User: How does this starting nanobody sit on its target, a methyl-accepting chemotaxis protein from Oceanospirillaceae?

Nanobody: QVQLQESGGGLVQAGGSLTLSCAVSGLDFEEYSTGWFRQAPGKEREFVAAIRGISGKTYYTDSVKGRFTISRDNAKNTVFLQMNSLKPEDTAVYYCAANRRSSYSIESYLEGADYWGQGTQVTVSS

Target, possibly a single domain: MSQTLHQLAAQAAQLQQALAGAADSMEQYEYNLQGIQRCAEQISKCVRMVGNNRTAALSARDTRKIMDQLESATDELMELLSK

Modelled complex:
Amino acid sequence: MSQTLHQLAAQAAQLQQALAGAADSMEQYEYNLQGIQRCAEQISKCVRMVGNNRTAALSARDTRKIMDQLESATDELMELLSK
Amino acid sequence: QVQLQESGGGLVQAGGSLTLSCAVSGLDFEEYSTGWFRQAPGKEREFVAAIRGISGKTYYTDSVKGRFTISRDNAKNTVFLQMNSLKPEDTAVYYCAANRRSSYSIESYLEGADYWGQGTQVTVSS
């Protein structure tokens, strides 16, 4: 009887560790999705700003800044997607 | 004029906590990855933690995983390092750094940042 309770306690501890590991994995996955969303939002913003150049002129400095931001967002997105 | 100003260092007992701050000015904060390095007496400077500017993805050296948390506040142009469960071996001068090389791996980030702060001393007594 005490050996059976000891086995059940050991199994509960193993289950607790497995659930903690799964929770950590889910948190990391959710965090990566938020990062992907931030990158996509920045890319969309940069694309809209360049598209608006047809109706409102951008300075060379502003254009360069937008392209730098687009490059950075794209690079970070590809890093997140590569794992 | 780029400036990185660290604060929050000090003396703390083992098991204690500290929060380091690094105020960044003179650059487009969202375009830069920022991070923390540390240098203990007689040792080479080592990477501690970094956070990407756009995605917010974080990276940690193995010895601090689970104990340290890096974060940033874009409205304040500030990066933070929350240090919990401090150990005497965490004693070092902590440096804030900023690097634009978004295509580089964490290992390449460790080889050199574009800008560095002056450092803040963290001392953990036993």

Expert: The nanobody cannot be placed reliably, so its contacts are unknown. All structures and binding effects here, however believable, are computed rather than measured. Residues are numbered sequentially along each chain, not by an antibody scheme. Each mutant is compared with the parent, the best design so far.

User: What does D28E do in CDR1?

Expert: D28 has no known partner, and the predicted effect is neutral, so the parent stays. The mutant's placement is also uncertain. Glutamate keeps the charge and adds a little reach, apparently too small a change to matter.

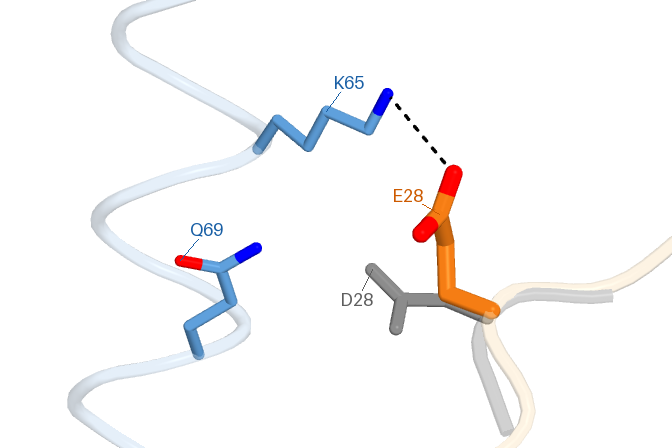
D28E near target K65 and Q69, with the old side chain gray, the new one orange and target residues blue. Dashes in these pictures mark polar contacts in a single prediction; a bond that most other predictions lack is treated as absent in the text.

User: And I54M/S55R/Y104F?

Expert: I54 and S55 lie in CDR2 and Y104 in CDR3, all without assignable contacts. This mutant underperforms in silico and is dropped. It still has no dependable position on the target, so contacts cannot explain the result.

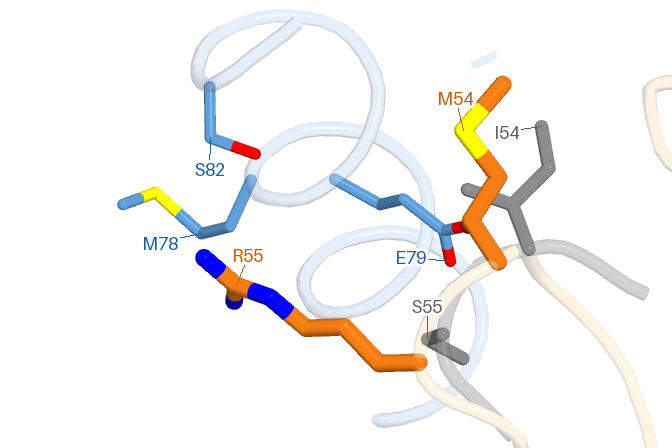
S55R and I54M near target M78, E79 and S82, with the old binder laid onto the new pose.

User: What about R52Y in CDR2?

Expert: R52's partners are likewise unknown. The mutant is predicted to bind more weakly, and arginine stays. No clear binding mode emerges, though losing a positive charge may be costly against this acidic target.

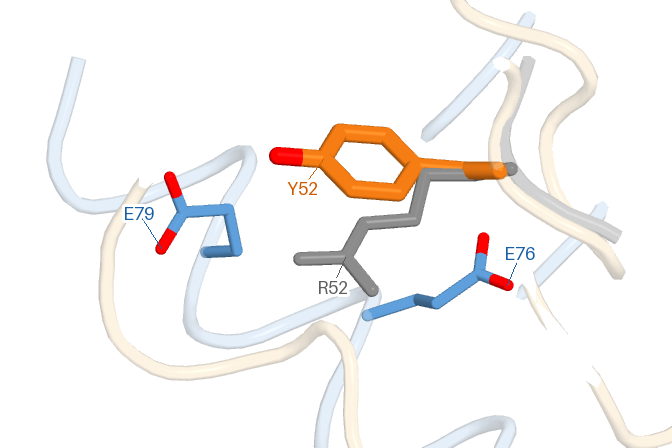
R52Y near target E76 and E79.

User: How does G56Q/S103N/Y104R fare?

Expert: G56 in CDR2 and S103 and Y104 in CDR3 have no established contacts. The mutant outperforms the start in silico and becomes the parent. It now takes a defined position against the target's helices. Q56 rests against target R38, N103 grazes target D75, and R104 has no lasting partner. Glutamine may supply packing surface that glycine lacks, but the three mutations come together, so none can take the credit.

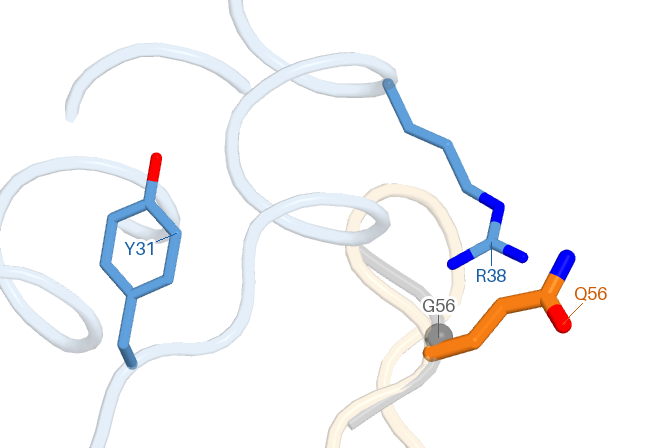
G56Q near target Y31 and R38.

User: What happens with I54S?

Expert: In the parent, I54 nestles among target C39, Q42, S72, A73 and E76, and makes a backbone hydrogen bond to E76. The mutation is predicted to destabilize the complex severely and is discarded. The defined placement disappears. Serine is small and polar, so it probably cannot fill the space between helices that isoleucine's branched hydrocarbon occupies.

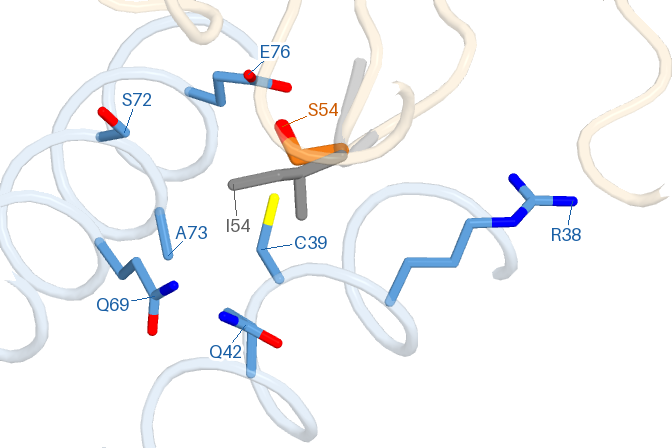
I54S laid onto the parent's pose, near target C39, Q42, S72, A73 and E76.

User: And S55T/Y59R/R100L?

Expert: S55 lies against target G35, E76 and L80, with backbone hydrogen bonds to R38 and E76 and a side-chain bond to E76. Y59 in CDR2 hydrogen-bonds to target E79, and R100 in CDR3 forms a salt bridge with target D68. The predicted effect is strongly negative, so the parent stands. The mutant has no credible placement. Threonine's extra methyl may crowd a tight site, although either other mutation could contribute.

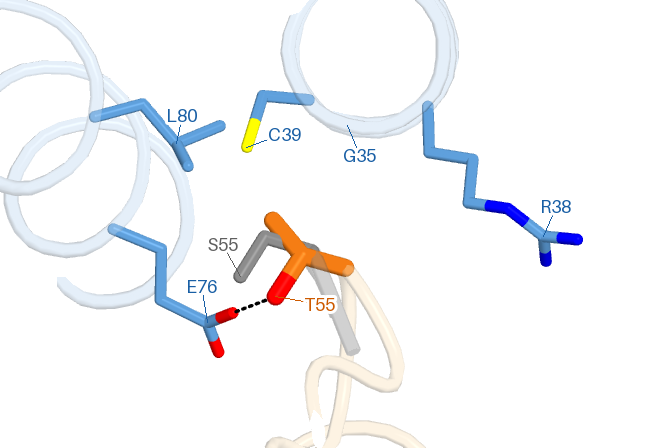
S55T near target G35, R38, E76 and L80.

User: What does G53L/S55M/R100T do?

Expert: G53 in CDR2 just brushes target E76, while S55 bonds to target R38 and E76 and R100 pairs with target D68. This mutant is predicted to bind far more weakly and is set aside. Its position becomes uncertain. Bulky side chains on both sides of I54 plausibly keep the loop from seating, but their cost cannot be separated from the loss of arginine.

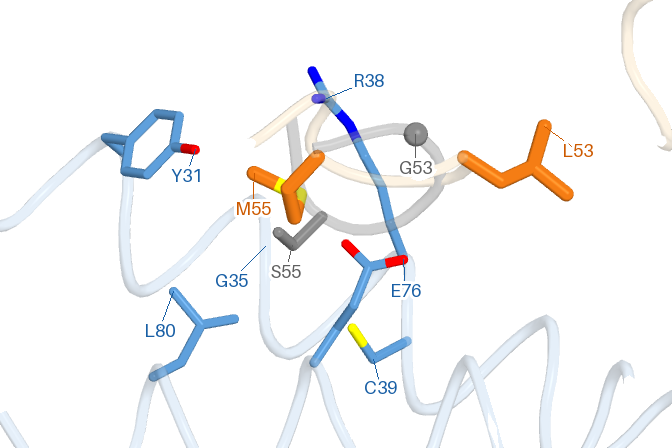
S55M and G53L near target G35, R38, E76 and L80.

User: What about G112D in CDR3?

Expert: G112 makes no consistent contact with the target. Predicted binding is essentially unchanged, so glycine stays. D112 finds no partner either, which probably explains the tolerance. Elsewhere, binder K57 gains packing and T58 gains hydrogen bonds with target Y31, without evident benefit.

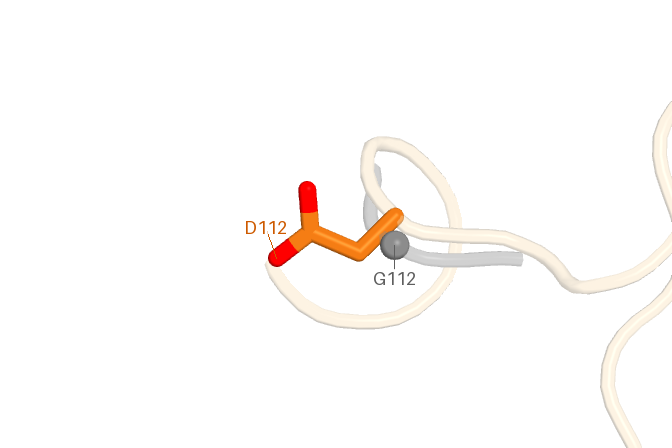
G112D, with no target residue close enough to draw.

User: How does R52E/I54V/Y59F compare?

Expert: R52 leans on target E76 and forms a salt bridge with E79, which also accepts a hydrogen bond from binder Y59. I54 sits between the helices. The mutant underperforms in silico and is not kept. It cannot be placed with confidence, and each mutation is a suspect: glutamate brings negative charge toward acidic residues, valine offers less packing surface, and phenylalanine lacks the bonding hydroxyl.

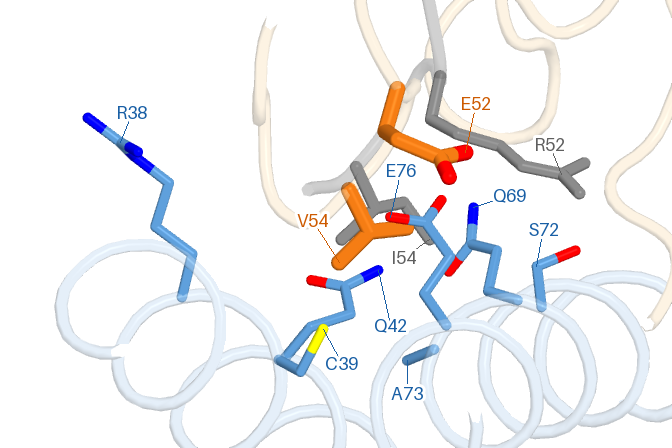
I54V and R52E near target C39, Q42, S72, A73 and E76.

User: And R52A alone?

Expert: This removes the side chain that meets target E76 and E79. It is predicted to destabilize the complex, so R52 remains. The binding mode is no longer clear. Since tyrosine also fares poorly here, bulk alone seems insufficient, and the positive charge probably matters.

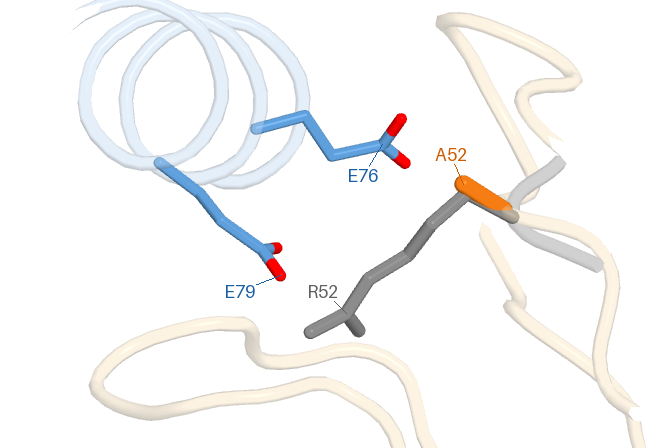
R52A near target E76 and E79.

User: What does N103G do?

Expert: N103 only skims target D75. The mutant performs on a par with the parent in silico, and asparagine stays. G103 has no persistent contact, binder R101 loses its salt bridge to target E71, and binder K57 and T58 pick up contacts with target Y31. The asparagine side chain appears dispensable, unless these shifts offset its loss.

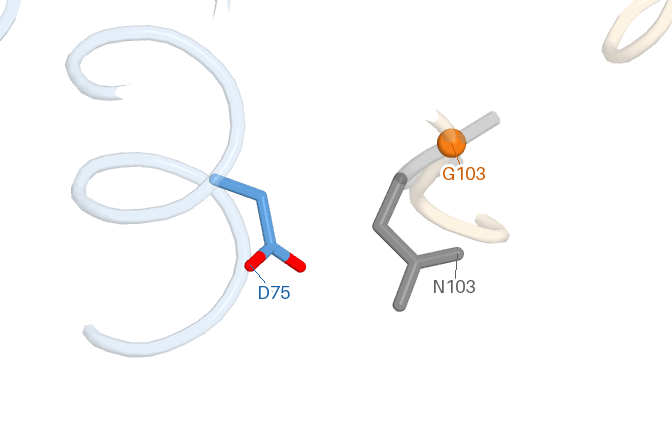
N103G near target D75.

User: What about G53A/S55T/R101L?

Expert: G53 lightly touches target E76, S55 bonds to target R38 and E76, and R101 in CDR3 forms salt bridges with target D68 and E71. The predicted effect is negative, leaving the parent in place. The mutant lacks a reliable placement. Crowding in CDR2 and lost charge pairing are both plausible causes. Every mutant altering S55 so far falls behind, but none changes it alone.

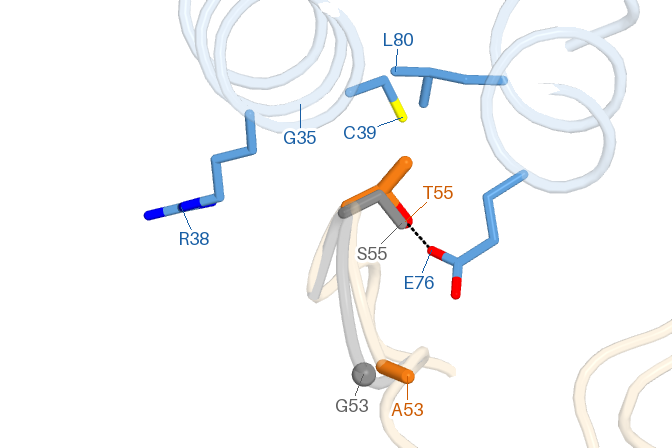
S55T and G53A near target G35, R38, E76 and L80.

User: And T58P in CDR2?

Expert: T58 has no stable contact with the target in the parent. The mutant is predicted to bind more tightly and becomes the new parent. P58 settles against target Y31. Proline's ring often packs well with aromatic side chains, and its restricted backbone may also help hold the loop in a suitable shape.

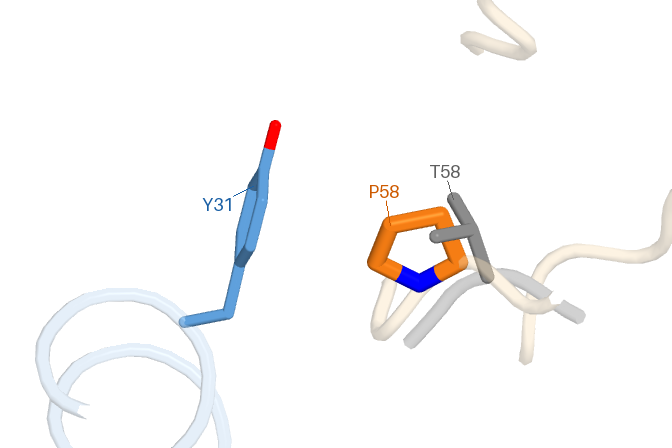
T58P near target Y31.

User: How does E31D in CDR1 fare?

Expert: Binder E31 lies against target D68 and Q69, putting its negative charge near that of D68. The predicted effect is negligible, so glutamate stays. The shorter D31 only just reaches target D68, Q69 and S72. Reduced repulsion may balance reduced packing, or the position may simply contribute little.

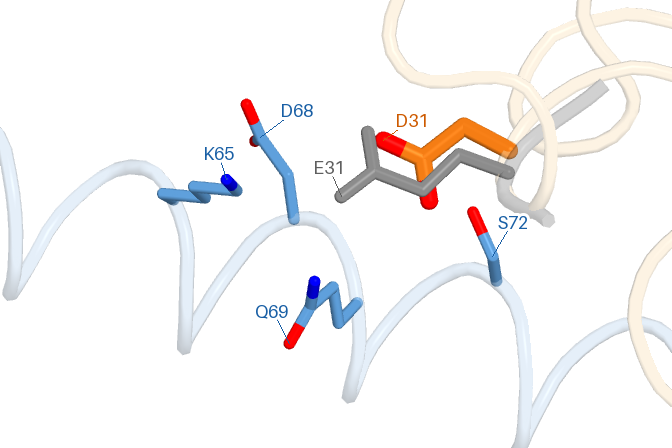
E31D near target K65, D68, Q69 and S72.

User: What happens with R100K?

Expert: In the current parent, R100 rests on target D68 and forms salt bridges with D68 and E71. The mutant is predicted to bind about as tightly, and arginine is retained. K100 makes only glancing contact with target D68. Those salt bridges therefore seem inessential, although lysine keeps a positive charge that may still suit this acidic patch.

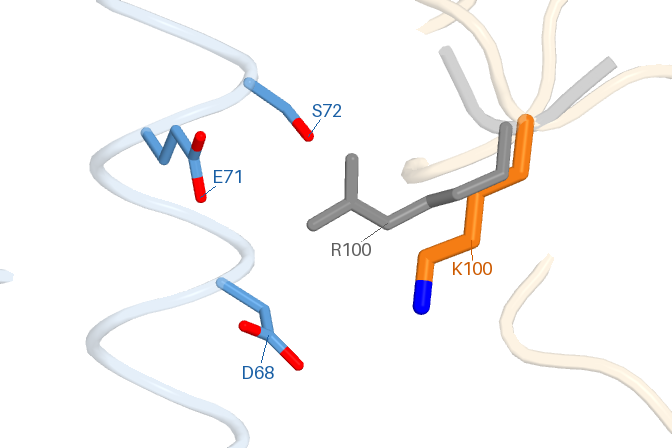
R100K near target D68, E71 and S72.

User: And I54H/K57S/P58F?

Expert: All three are in CDR2. I54 fills its site around target C39 and A73, and P58 meets target Y31. K57 hydrogen-bonds to target N32, touches L80 and sits near the like-charged K83. The mutant underperforms in silico by a wide margin and is dropped. Its placement is unresolved. Histidine's polar ring may fit isoleucine's site poorly, consistent with I54S, but the other mutations also disturb contacting residues.

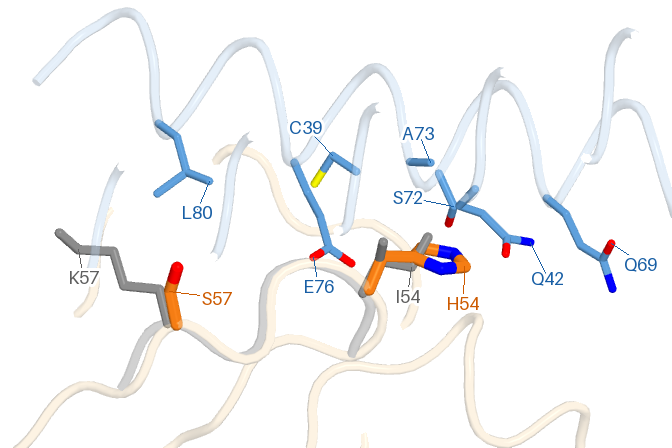
I54H and K57S near target C39, Q42, A73, E76 and L80.

User: What does K57Y do?

Expert: It replaces the lysine that contacts target N32 and L80 and lies near the positive target K83. The mutation is predicted to stabilize the complex greatly and is carried forward. Y57 spreads across target Y31, N32, L80 and K83. The hydrogen bond to N32 is gone, but a broad, uncharged ring probably more than compensates by adding packing and removing repulsion.

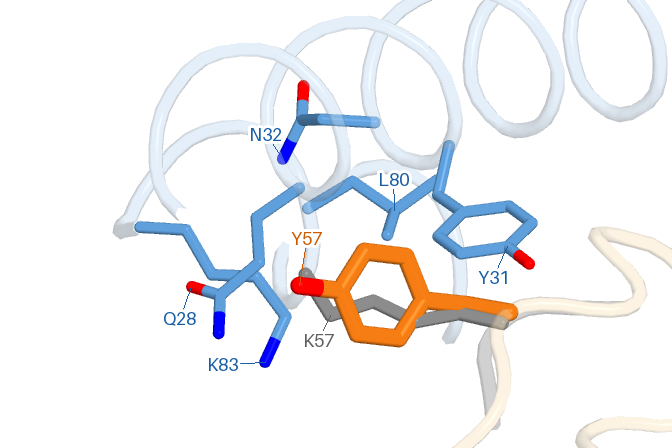
K57Y near target Q28, Y31, N32, L80 and K83.

User: Which design is best overall?

Expert: The one carrying G56Q/K57Y/T58P/S103N/Y104R. It far outperforms the start in silico, though confidence in its modelled interface is only moderate.

Its sequence: QVQLQESGGGLVQAGGSLTLSCAVSGLDFEEYSTGWFRQAPGKEREFVAAIRGISQYPYYTDSVKGRFTISRDNAKNTVFLQMNSLKPEDTAVYYCAANRRSNRSIESYLEGADYWGQGTQVTVSS

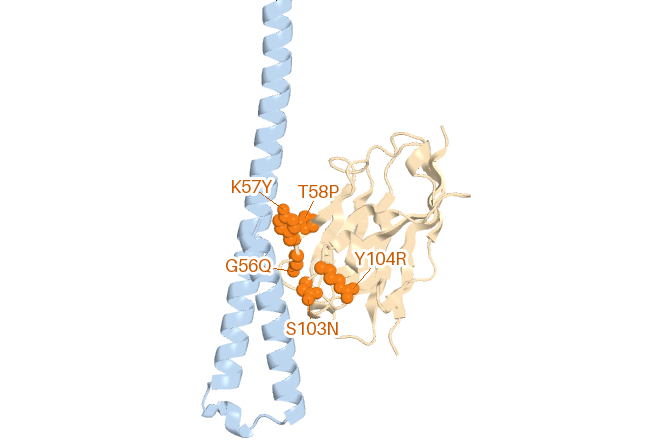
The whole final complex, with the target pale blue, the binder pale orange and side chains that differ from the start as orange spheres.

User: What does this target want from a binder?

Expert: The predictions favor an interface carried by CDR2. At binder position 54 they favor isoleucine, fitted among target C39, Q42, S72, A73 and E76. At 52 they favor arginine, paired with target E79. Tyrosine at 57 and proline at 58 supply rings that pack around target Y31, with the tyrosine also covering N32, L80 and K83. Single mutations support each of these choices.

Evidence from combined mutations is less direct. It favors keeping G53 small, S55 small and able to bond to target E76, Q56 against target R38, and Y59, which hydrogen-bonds to target E79 and K83 in the final design.

Outside CDR2, binder D28 pairs with target K65 and binder S102 touches target E76. Conservative changes at binder positions 28, 31 and 100 make little predicted difference where tried, as do N103G and G112D. The predictions argue against a polar residue at 54 and against losing the positive charge at 52. More tentatively, they disfavor added bulk at 53 or 55 and a positive charge at 57, beside target K83.